Interviewer: The target is a bacterial DUF2190 domain-containing protein: MNIPGLTTAKRAVGAVAPRRICVHGASDGLAAQAADGTALLIGISTDIPANDGQSFDVYRSGLAPVEYGGNVTRGNPLTADSLGRAIAATIPPAATTYIIGFAEESGVLGDIGSALIAPAVLPVSA

The starting nanobody, numbered sequentially like the target, is: EVQLVESGGGLVQPGGSLRLSCAASGFTFSYYTMGWFRQAPGQEREFVALIADGGGRTDYSDSARGRFTISRDNAKNTVYLQMNSLKPEDTGVYFCAASPANLSRSESGYAYWGQGTQVTVSS

Here is the predicted structure of the unmutated complex.
């Protein structure tokens, strides 16, 4: 299910595959495919890939399709793996972890699931 | 071909200073976050510092904050690490790295890596 609220245009730094979690790039207006959950996760790319330097759209709110990078259960908080795929975040995390939101559907590695986009940070437990 | 080449390492006494440089080529330097990591023998590679844009957004590990300064010169495709008040604990191989992502402190967020330069702080 894809019911996006806010969608913004960004310019890609490096390649951005379809349905991948994104992060801000180094300057205003740039975005990149996420490589982990250690920085703010800003949204999810559409089904259109982008090459380095190309403009592309990022879903910033609502329900968006996302490729899963492992086993995901509906309701899991989702962070990014090394390919920008959504994986279940560990609770409590071993280190401060950013999430893109929460899984709307369960699935396994390679599935195109659905995420409610609700960026947040999971602090490491005291 | 992407290349990151570190220089400026060496032997220095405790309390001394070194300035590391990293020359970059093969990618649009101004689009990337640049970072420094270090690895002591027998230890995991650890984050030292990053600089995310031409506006100078920076971050440091706790051990580096207040003593090290990261900077970049986008015209020269070069990132620097000024290391002051060096301690024996700072000894290790220092790596330059580049990330397409803003503010990544994790080595997994870095796509390109240099071969490293040795820094030794010893009496």
């Amino acid at each position: 299910m894809n019911i996006p609220g806010l969608t913004t245009a960004k310019r890609a730094v490096g390649a951005v595959a379809p349905r991948r979690i994104c992060v801000h790039g180094a300057s205003d207006g740039l975005a990149a495919q996420a490589a982990d959950g250690t920085a703010l996760l800003i949204g999810i790319s559409t089904d259109i890939p982008a090459n380095d330097g190309q403009s592309f759209d990022v879903y910033r709110s609502g329900l968006a399709p996302v490729e899963y990078g492992g086993n995901v259960t509906r309701g899991n908080p989702l962070t990014a793996d090394s390919l920008g795929r959504a994986i279940a975040a560990t609770i409590p995390p071993a280190a401060t972890t950013y999430i893109i939101g929460f899984a709307e559907e369960s699935g396994v590695l390679g599935d195109i699931g659905s995420a409610l986009i609700a960026p947040a940070v999971l602090p490491v437990s005291a | 071909e992407v290349q990151l080449v570190e220089s400026g390492g060496g032997l220095v006494q405790p309390g001394g200073s070194l300035r590391l440089s990293c020359a970059a080529s093969g990618f649009t330097f101004s689009y990337y976050t640049m970072g420094w990591f270090r690895q002591a023998p027998g230890q995991e590679r650890e984050f030292v510092a990053l600089i995310a844009d031409g506006g100078g957004r920076t971050d440091y590990s706790d051990s580096a904050r207040g003593r090290f300064t990261i900077s970049r010169d986008n015209a020269k495709n070069t990132v620097y690490l000024q290391m002051n008040s060096l301690k024996p604990e700072d000894t290790g191989v220092y790596f330059c790295a580049a990330s397409p992502a803003n503010l990544s402190r994790s080595e997994s967020g870095y796509a390109y890596w240099g071969q490293g330069t040795q820094v030794t702080v010893s009496s």

Designer: All structures and binding effects here are computed, not measured.

Interviewer: The first round changes the binder's proline 100 to methionine and leucine 103 to arginine, in CDR3. With no reliable starting pose, their contacts are unknown. Worth it?

Designer: Probably not; binding is predicted to fall. The variant can't be placed reliably either, so no contacts explain why.

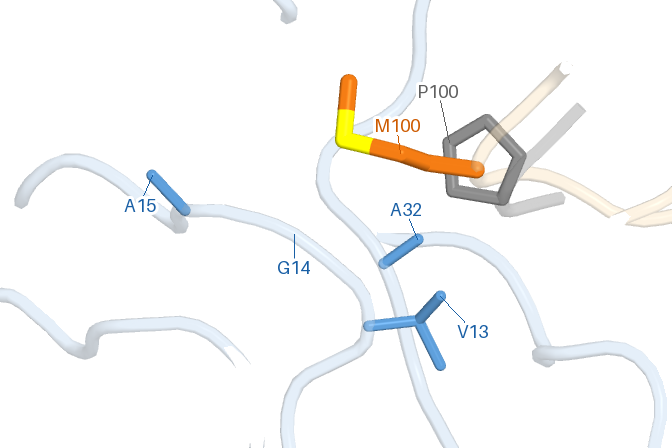
Proline 100 to methionine, old side chain gray and new orange, with target Val13, Gly14, Ala15 and Ala32 in blue. Each close-up shows one of several predicted models, with close polar atoms joined by dashes; only those that persist from model to model count as bonds in the text.

Interviewer: How does tyrosine 31 to valine in CDR1, with glycine 109 to asparagine in CDR3, compare with the start?

Designer: It matches it closely in predicted affinity, and the pose remains uncertain. The start stays as our template.

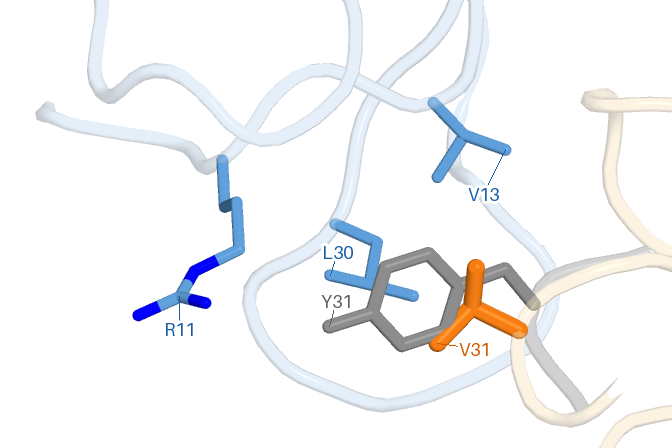
Tyrosine 31 to valine, with target Arg11, Val13 and Leu30.

Interviewer: Sort asparagine 102 to leucine plus serine 104 to alanine, both in CDR3: stronger, weaker or no change?

Designer: Stronger, by prediction, and this becomes the template. A pose emerges, with Leu102 resting against target His24 and Ala26 and forming a backbone-to-backbone hydrogen bond with His24. Ala104 makes no lasting contact, so leucine may be seating the loop, though neither change is tested alone.

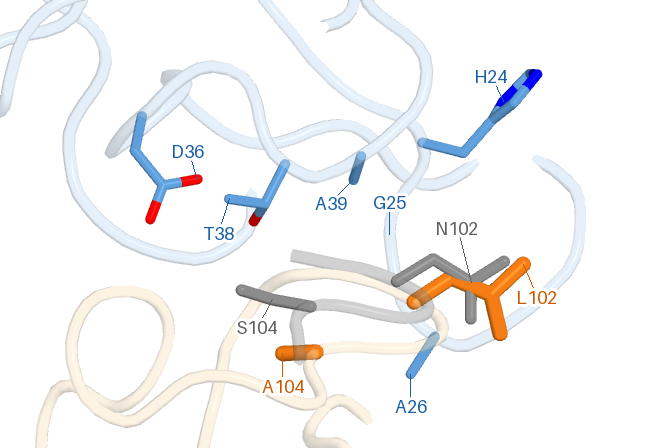
Asparagine 102 to leucine and serine 104 to alanine, with target His24, Ala26 and Asp36.

Interviewer: Tyr32 in CDR1 lies against target Val13, while Gly109 grazes target Ala35 and Asp36. What are tyrosine 32 to histidine and glycine 109 to arginine likely to do?

Designer: Greatly diminish predicted binding. The pose becomes uncertain again. Poorer nonpolar packing at 32 or crowding at 109 could be responsible.

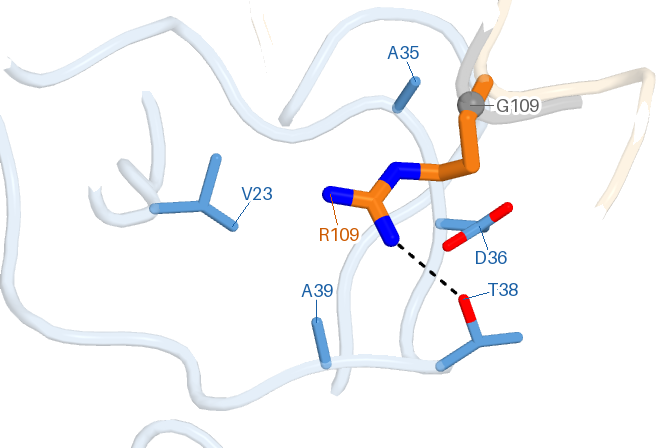
Glycine 109 to arginine, with target Val23, Ala35 and Asp36.

Interviewer: Ala52 in CDR2 touches target Ala26, and Ala104 has no steady partner. How does binding shift, if at all, with alanine 52 to isoleucine and alanine 104 to tyrosine?

Designer: It shifts sharply upward in the prediction, and both join the template. Ile52 still meets Ala26. Tyr104 nestles among target Val23, Ala35, Asp36, Thr38 and Ala39, hydrogen bonding to the backbone of Ala35 and Asp36. A ring with a polar tip plausibly suits these small side chains and exposed backbone, though isoleucine may contribute too.

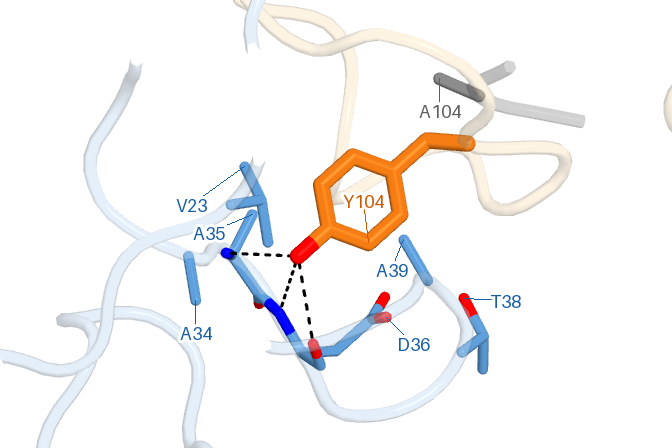
Alanine 104 to tyrosine, with target Val23, Ala35, Asp36, Thr38 and Ala39.

Interviewer: I'm thinking about tyrosine 32 to tryptophan and isoleucine 52 to tyrosine, which sit on target Val13 and Ala26 respectively. Worth it?

Designer: Not for binding; little change is expected, so the template stays. Both keep their partners, and binder Asp53 gains a backbone hydrogen bond with Ala26. These positions seem to tolerate extra bulk without profiting from it.

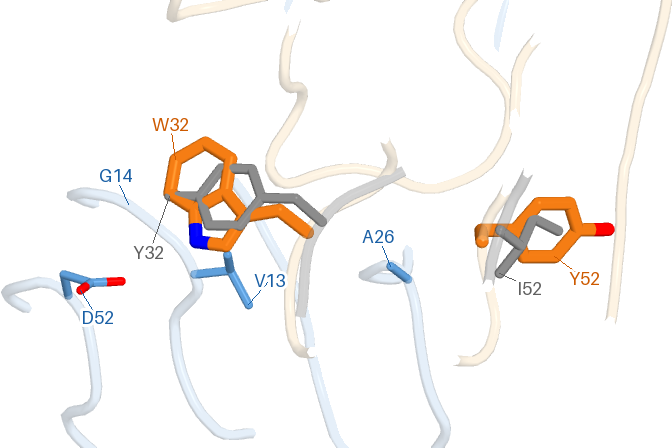
Tyrosine 32 to tryptophan and isoleucine 52 to tyrosine, with target Val13 and Ala26.

Interviewer: Tyr31 contacts target Leu30, and Leu102 lies along target His24, Gly25 and Ala26. How does tyrosine 31 to aspartate with leucine 102 to glutamate compare?

Designer: It outperforms the template in predicted affinity and replaces it. Asp31 forms a salt bridge with target Arg11 and touches Val13 and Leu30. Glu102 keeps the backbone bond but packs only against His24. The new charge pair is a plausible cause, although the changes come together.

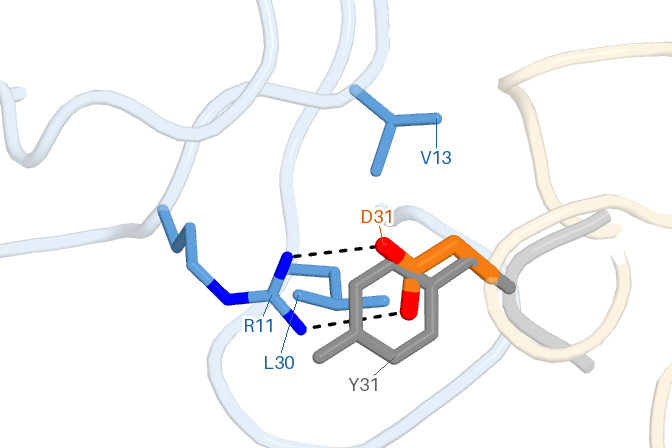
Tyrosine 31 to aspartate, with target Arg11, Val13 and Leu30.

Interviewer: Pro100 rests on target Val13 and Ala32; Ala101 skims target Val23 through Gly25, and Ala32. Proline 100 to leucine with alanine 101 to threonine: stronger, weaker or unchanged?

Designer: Much weaker, as computed, with no dependable pose. This stretch may need proline's rigidity, a small residue at 101, or both.

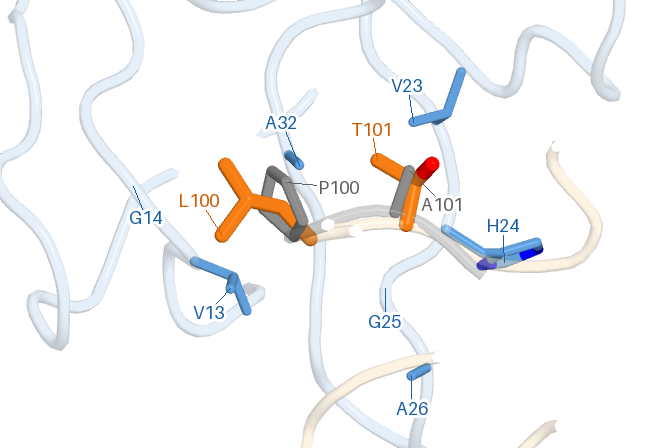
Proline 100 to leucine and alanine 101 to threonine, with target Val13, His24 and Ala32.

Interviewer: Tyr104 occupies the patch around target Ala35, and binder Ser106 hydrogen bonds to target Asp36. What should tyrosine 104 to tryptophan and serine 106 to arginine do?

Designer: They are expected to diminish binding severely. Trp104 covers much of the patch but lacks tyrosine's bonds to the backbone, while Arg106 trades the Asp36 bond for contact with target Thr38. Packing apparently can't replace those polar links.

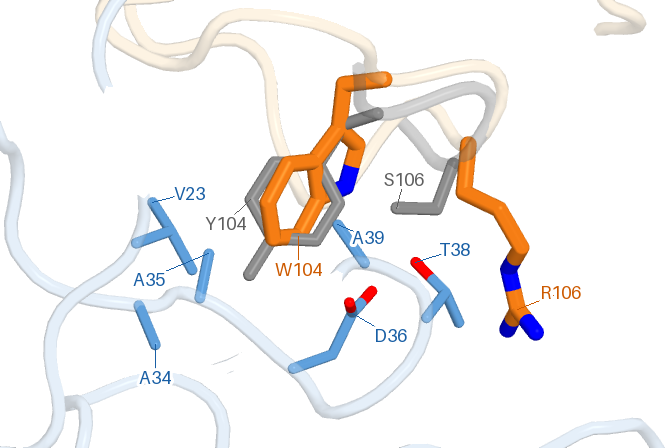
Tyrosine 104 to tryptophan and serine 106 to arginine, with target Ala35, Asp36 and Thr38.

Interviewer: Glu102 sits against target His24. Does binding shift when glutamate 102 to serine accompanies tyrosine 104 to tryptophan?

Designer: Modelled binding shifts far downward. Ser102 keeps the His24 contacts. Trp104 hydrogen bonds to target Asp36, but tyrosine's bonds to the backbone are gone, and binder Ile52 leaves target Ala26. Both tryptophan variants suffer, suggesting the larger ring fits poorly.

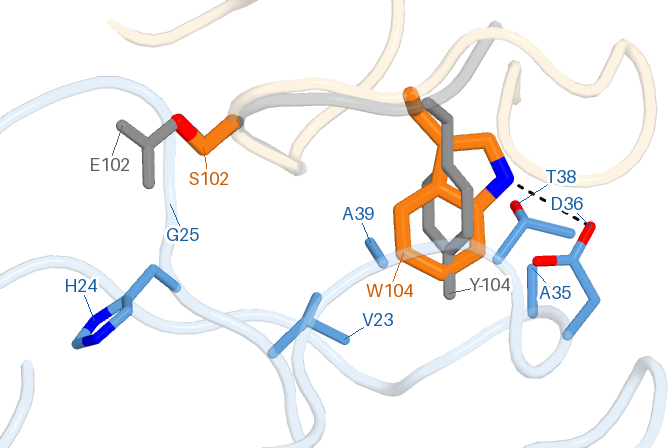
Tyrosine 104 to tryptophan and glutamate 102 to serine, with target His24, Ala35 and Asp36.

Interviewer: Asp31 pairs with target Arg11, and Glu102 with target His24. Where would you sort aspartate 31 to leucine plus glutamate 102 to tyrosine?

Designer: Among the weaker predicted binders. Leu31 only brushes the target, whereas Tyr102 holds His24 and adds target Gly25. Leucine cannot form the salt bridge, which is the likelier cost.

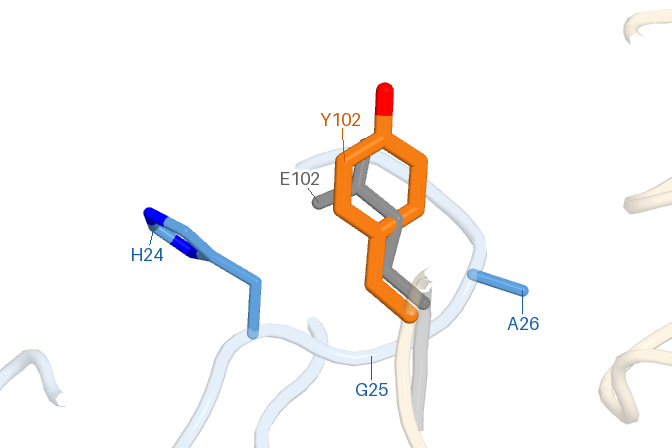
Glutamate 102 to tyrosine, with target His24, Gly25 and Ala26.

Interviewer: What's glutamate 102 to tyrosine likely to do alongside tyrosine 104 to serine, at the target's His24 and its Ala35 patch respectively?

Designer: Reduce predicted binding a great deal. Tyr102 again reaches His24 and Gly25, but Ser104 merely grazes target Thr38, which binder Ser106 now contacts. Serine seems too short to span the patch.

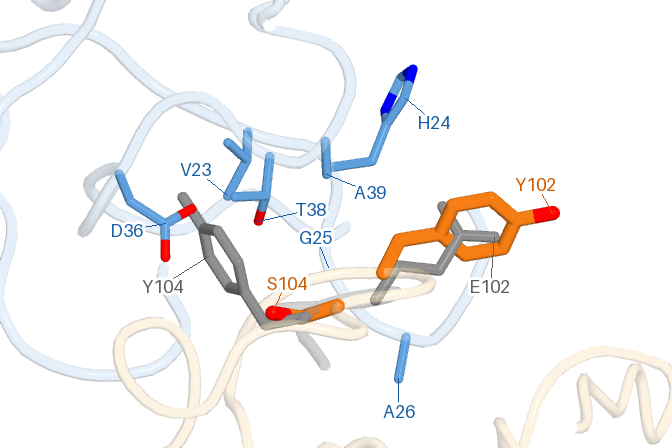
Tyrosine 104 to serine and glutamate 102 to tyrosine, with target His24, Asp36 and Thr38.

Interviewer: Asp31 bridges to target Arg11, and Pro100 meets target Val13 and Ala32. Is there a shift with aspartate 31 to glycine and proline 100 to alanine?

Designer: Computed binding shifts downward. Gly31 has no salt bridge and Ala100 retains only Val13. Either loss could matter, and Glu102's added contacts with target Gly25 and Ala26 don't appear to compensate.

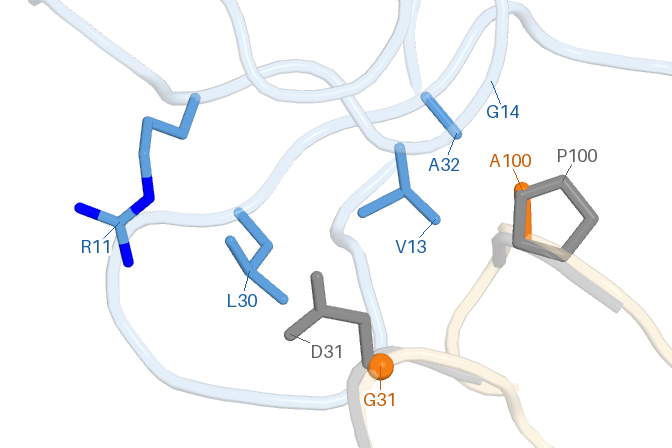
Proline 100 to alanine and aspartate 31 to glycine, with target Arg11, Val13 and Ala32.

Interviewer: Ser106 bonds to target Asp36, and Gly109 hardly reaches target Ala35. Are serine 106 to threonine and glycine 109 to tyrosine worth trying?

Designer: Probably not; a large fall in binding is predicted. Thr106 loses that bond and rests on target Thr38. Tyr109 enters Tyr104's patch and bonds to the backbone of Ala35 and Asp36. Tyr104 loses Ala35 and bonds to target Leu40's backbone, while Ile52 leaves target Ala26. The tyrosines may be competing for one site.

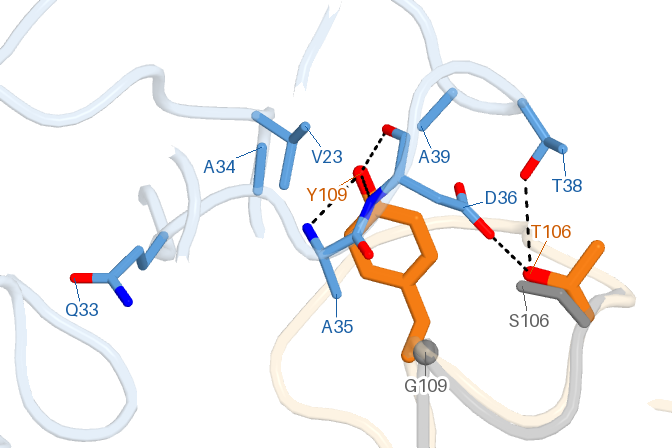
Glycine 109 to tyrosine and serine 106 to threonine, with target Ala35, Asp36 and Thr38.

Interviewer: How does glycine 109 to tyrosine compare with the template when paired with aspartate 31 to glutamate, at the bridge to target Arg11?

Designer: It falls far short in predicted affinity. Glu31 keeps the bridge but loses target Val13. Tyr109 again takes the patch, and Tyr104 loses its bonds to target Ala35 and Asp36. With Ser106 unchanged here, competition looks more likely.

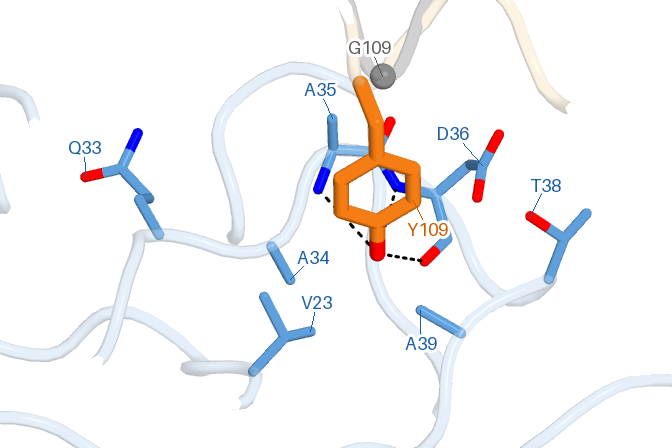
Glycine 109 to tyrosine, with target Val23, Ala35, Asp36 and Ala39.

Interviewer: Tyr104 and Ser106 both hydrogen bond to target Asp36. Tyrosine 104 to serine with serine 106 to glycine: stronger, weaker or no change?

Designer: Weaker, by prediction. Ser104 only skims target Asp36 and Thr38, and Gly106 has no stable contact. Glu102 spreads onto target Gly25 and Ala26, apparently too little to offset the missing ring and bonds.

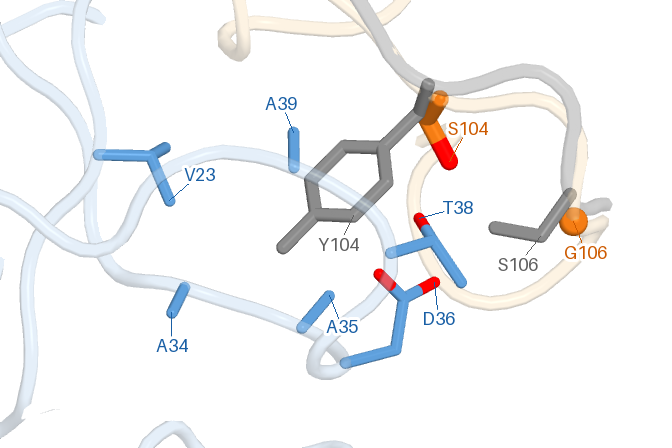
Tyrosine 104 to serine and serine 106 to glycine, with target Ala35, Asp36 and Thr38.

Interviewer: Which design ranks best overall?

Designer: The template carrying Asp31, Ile52, Glu102 and Tyr104, which has a confidently modelled interface and far better predicted binding than the start: EVQLVESGGGLVQPGGSLRLSCAASGFTFSDYTMGWFRQAPGQEREFVALIIDGGGRTDYSDSARGRFTISRDNAKNTVYLQMNSLKPEDTGVYFCAASPAELYRSESGYAYWGQGTQVTVSS

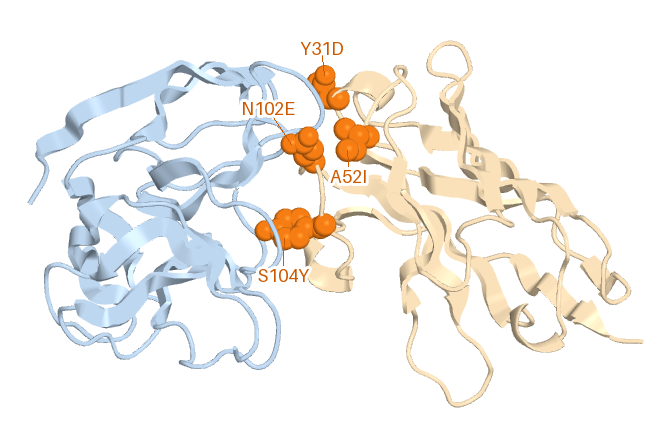
The final complex, target pale blue and binder pale orange, with side chains that differ from the start as orange spheres.

Interviewer: So what does this target want from a binder?

Designer: The predictions favor tyrosine at 104, packing among target Val23, Ala35 and Ala39 while bonding to the loop backbone. They favor aspartate at 31 opposite target Arg11, proline at 100 against target Val13 and Ala32, and serine at 106, which joins binder Ser108 in bonding to target Asp36.

Position 102 bonds to target His24 through its backbone, a link that several side chains preserve. Positions 32 and 52 accept bulky, largely nonpolar residues over target Val13 and Ala26.

Because the changes come in pairs, individual blame is inferred, but the predictions argue against tryptophan or serine at 104, removing the charge at 31, enlarging 100 and 101 together, and putting arginine or tyrosine at 109.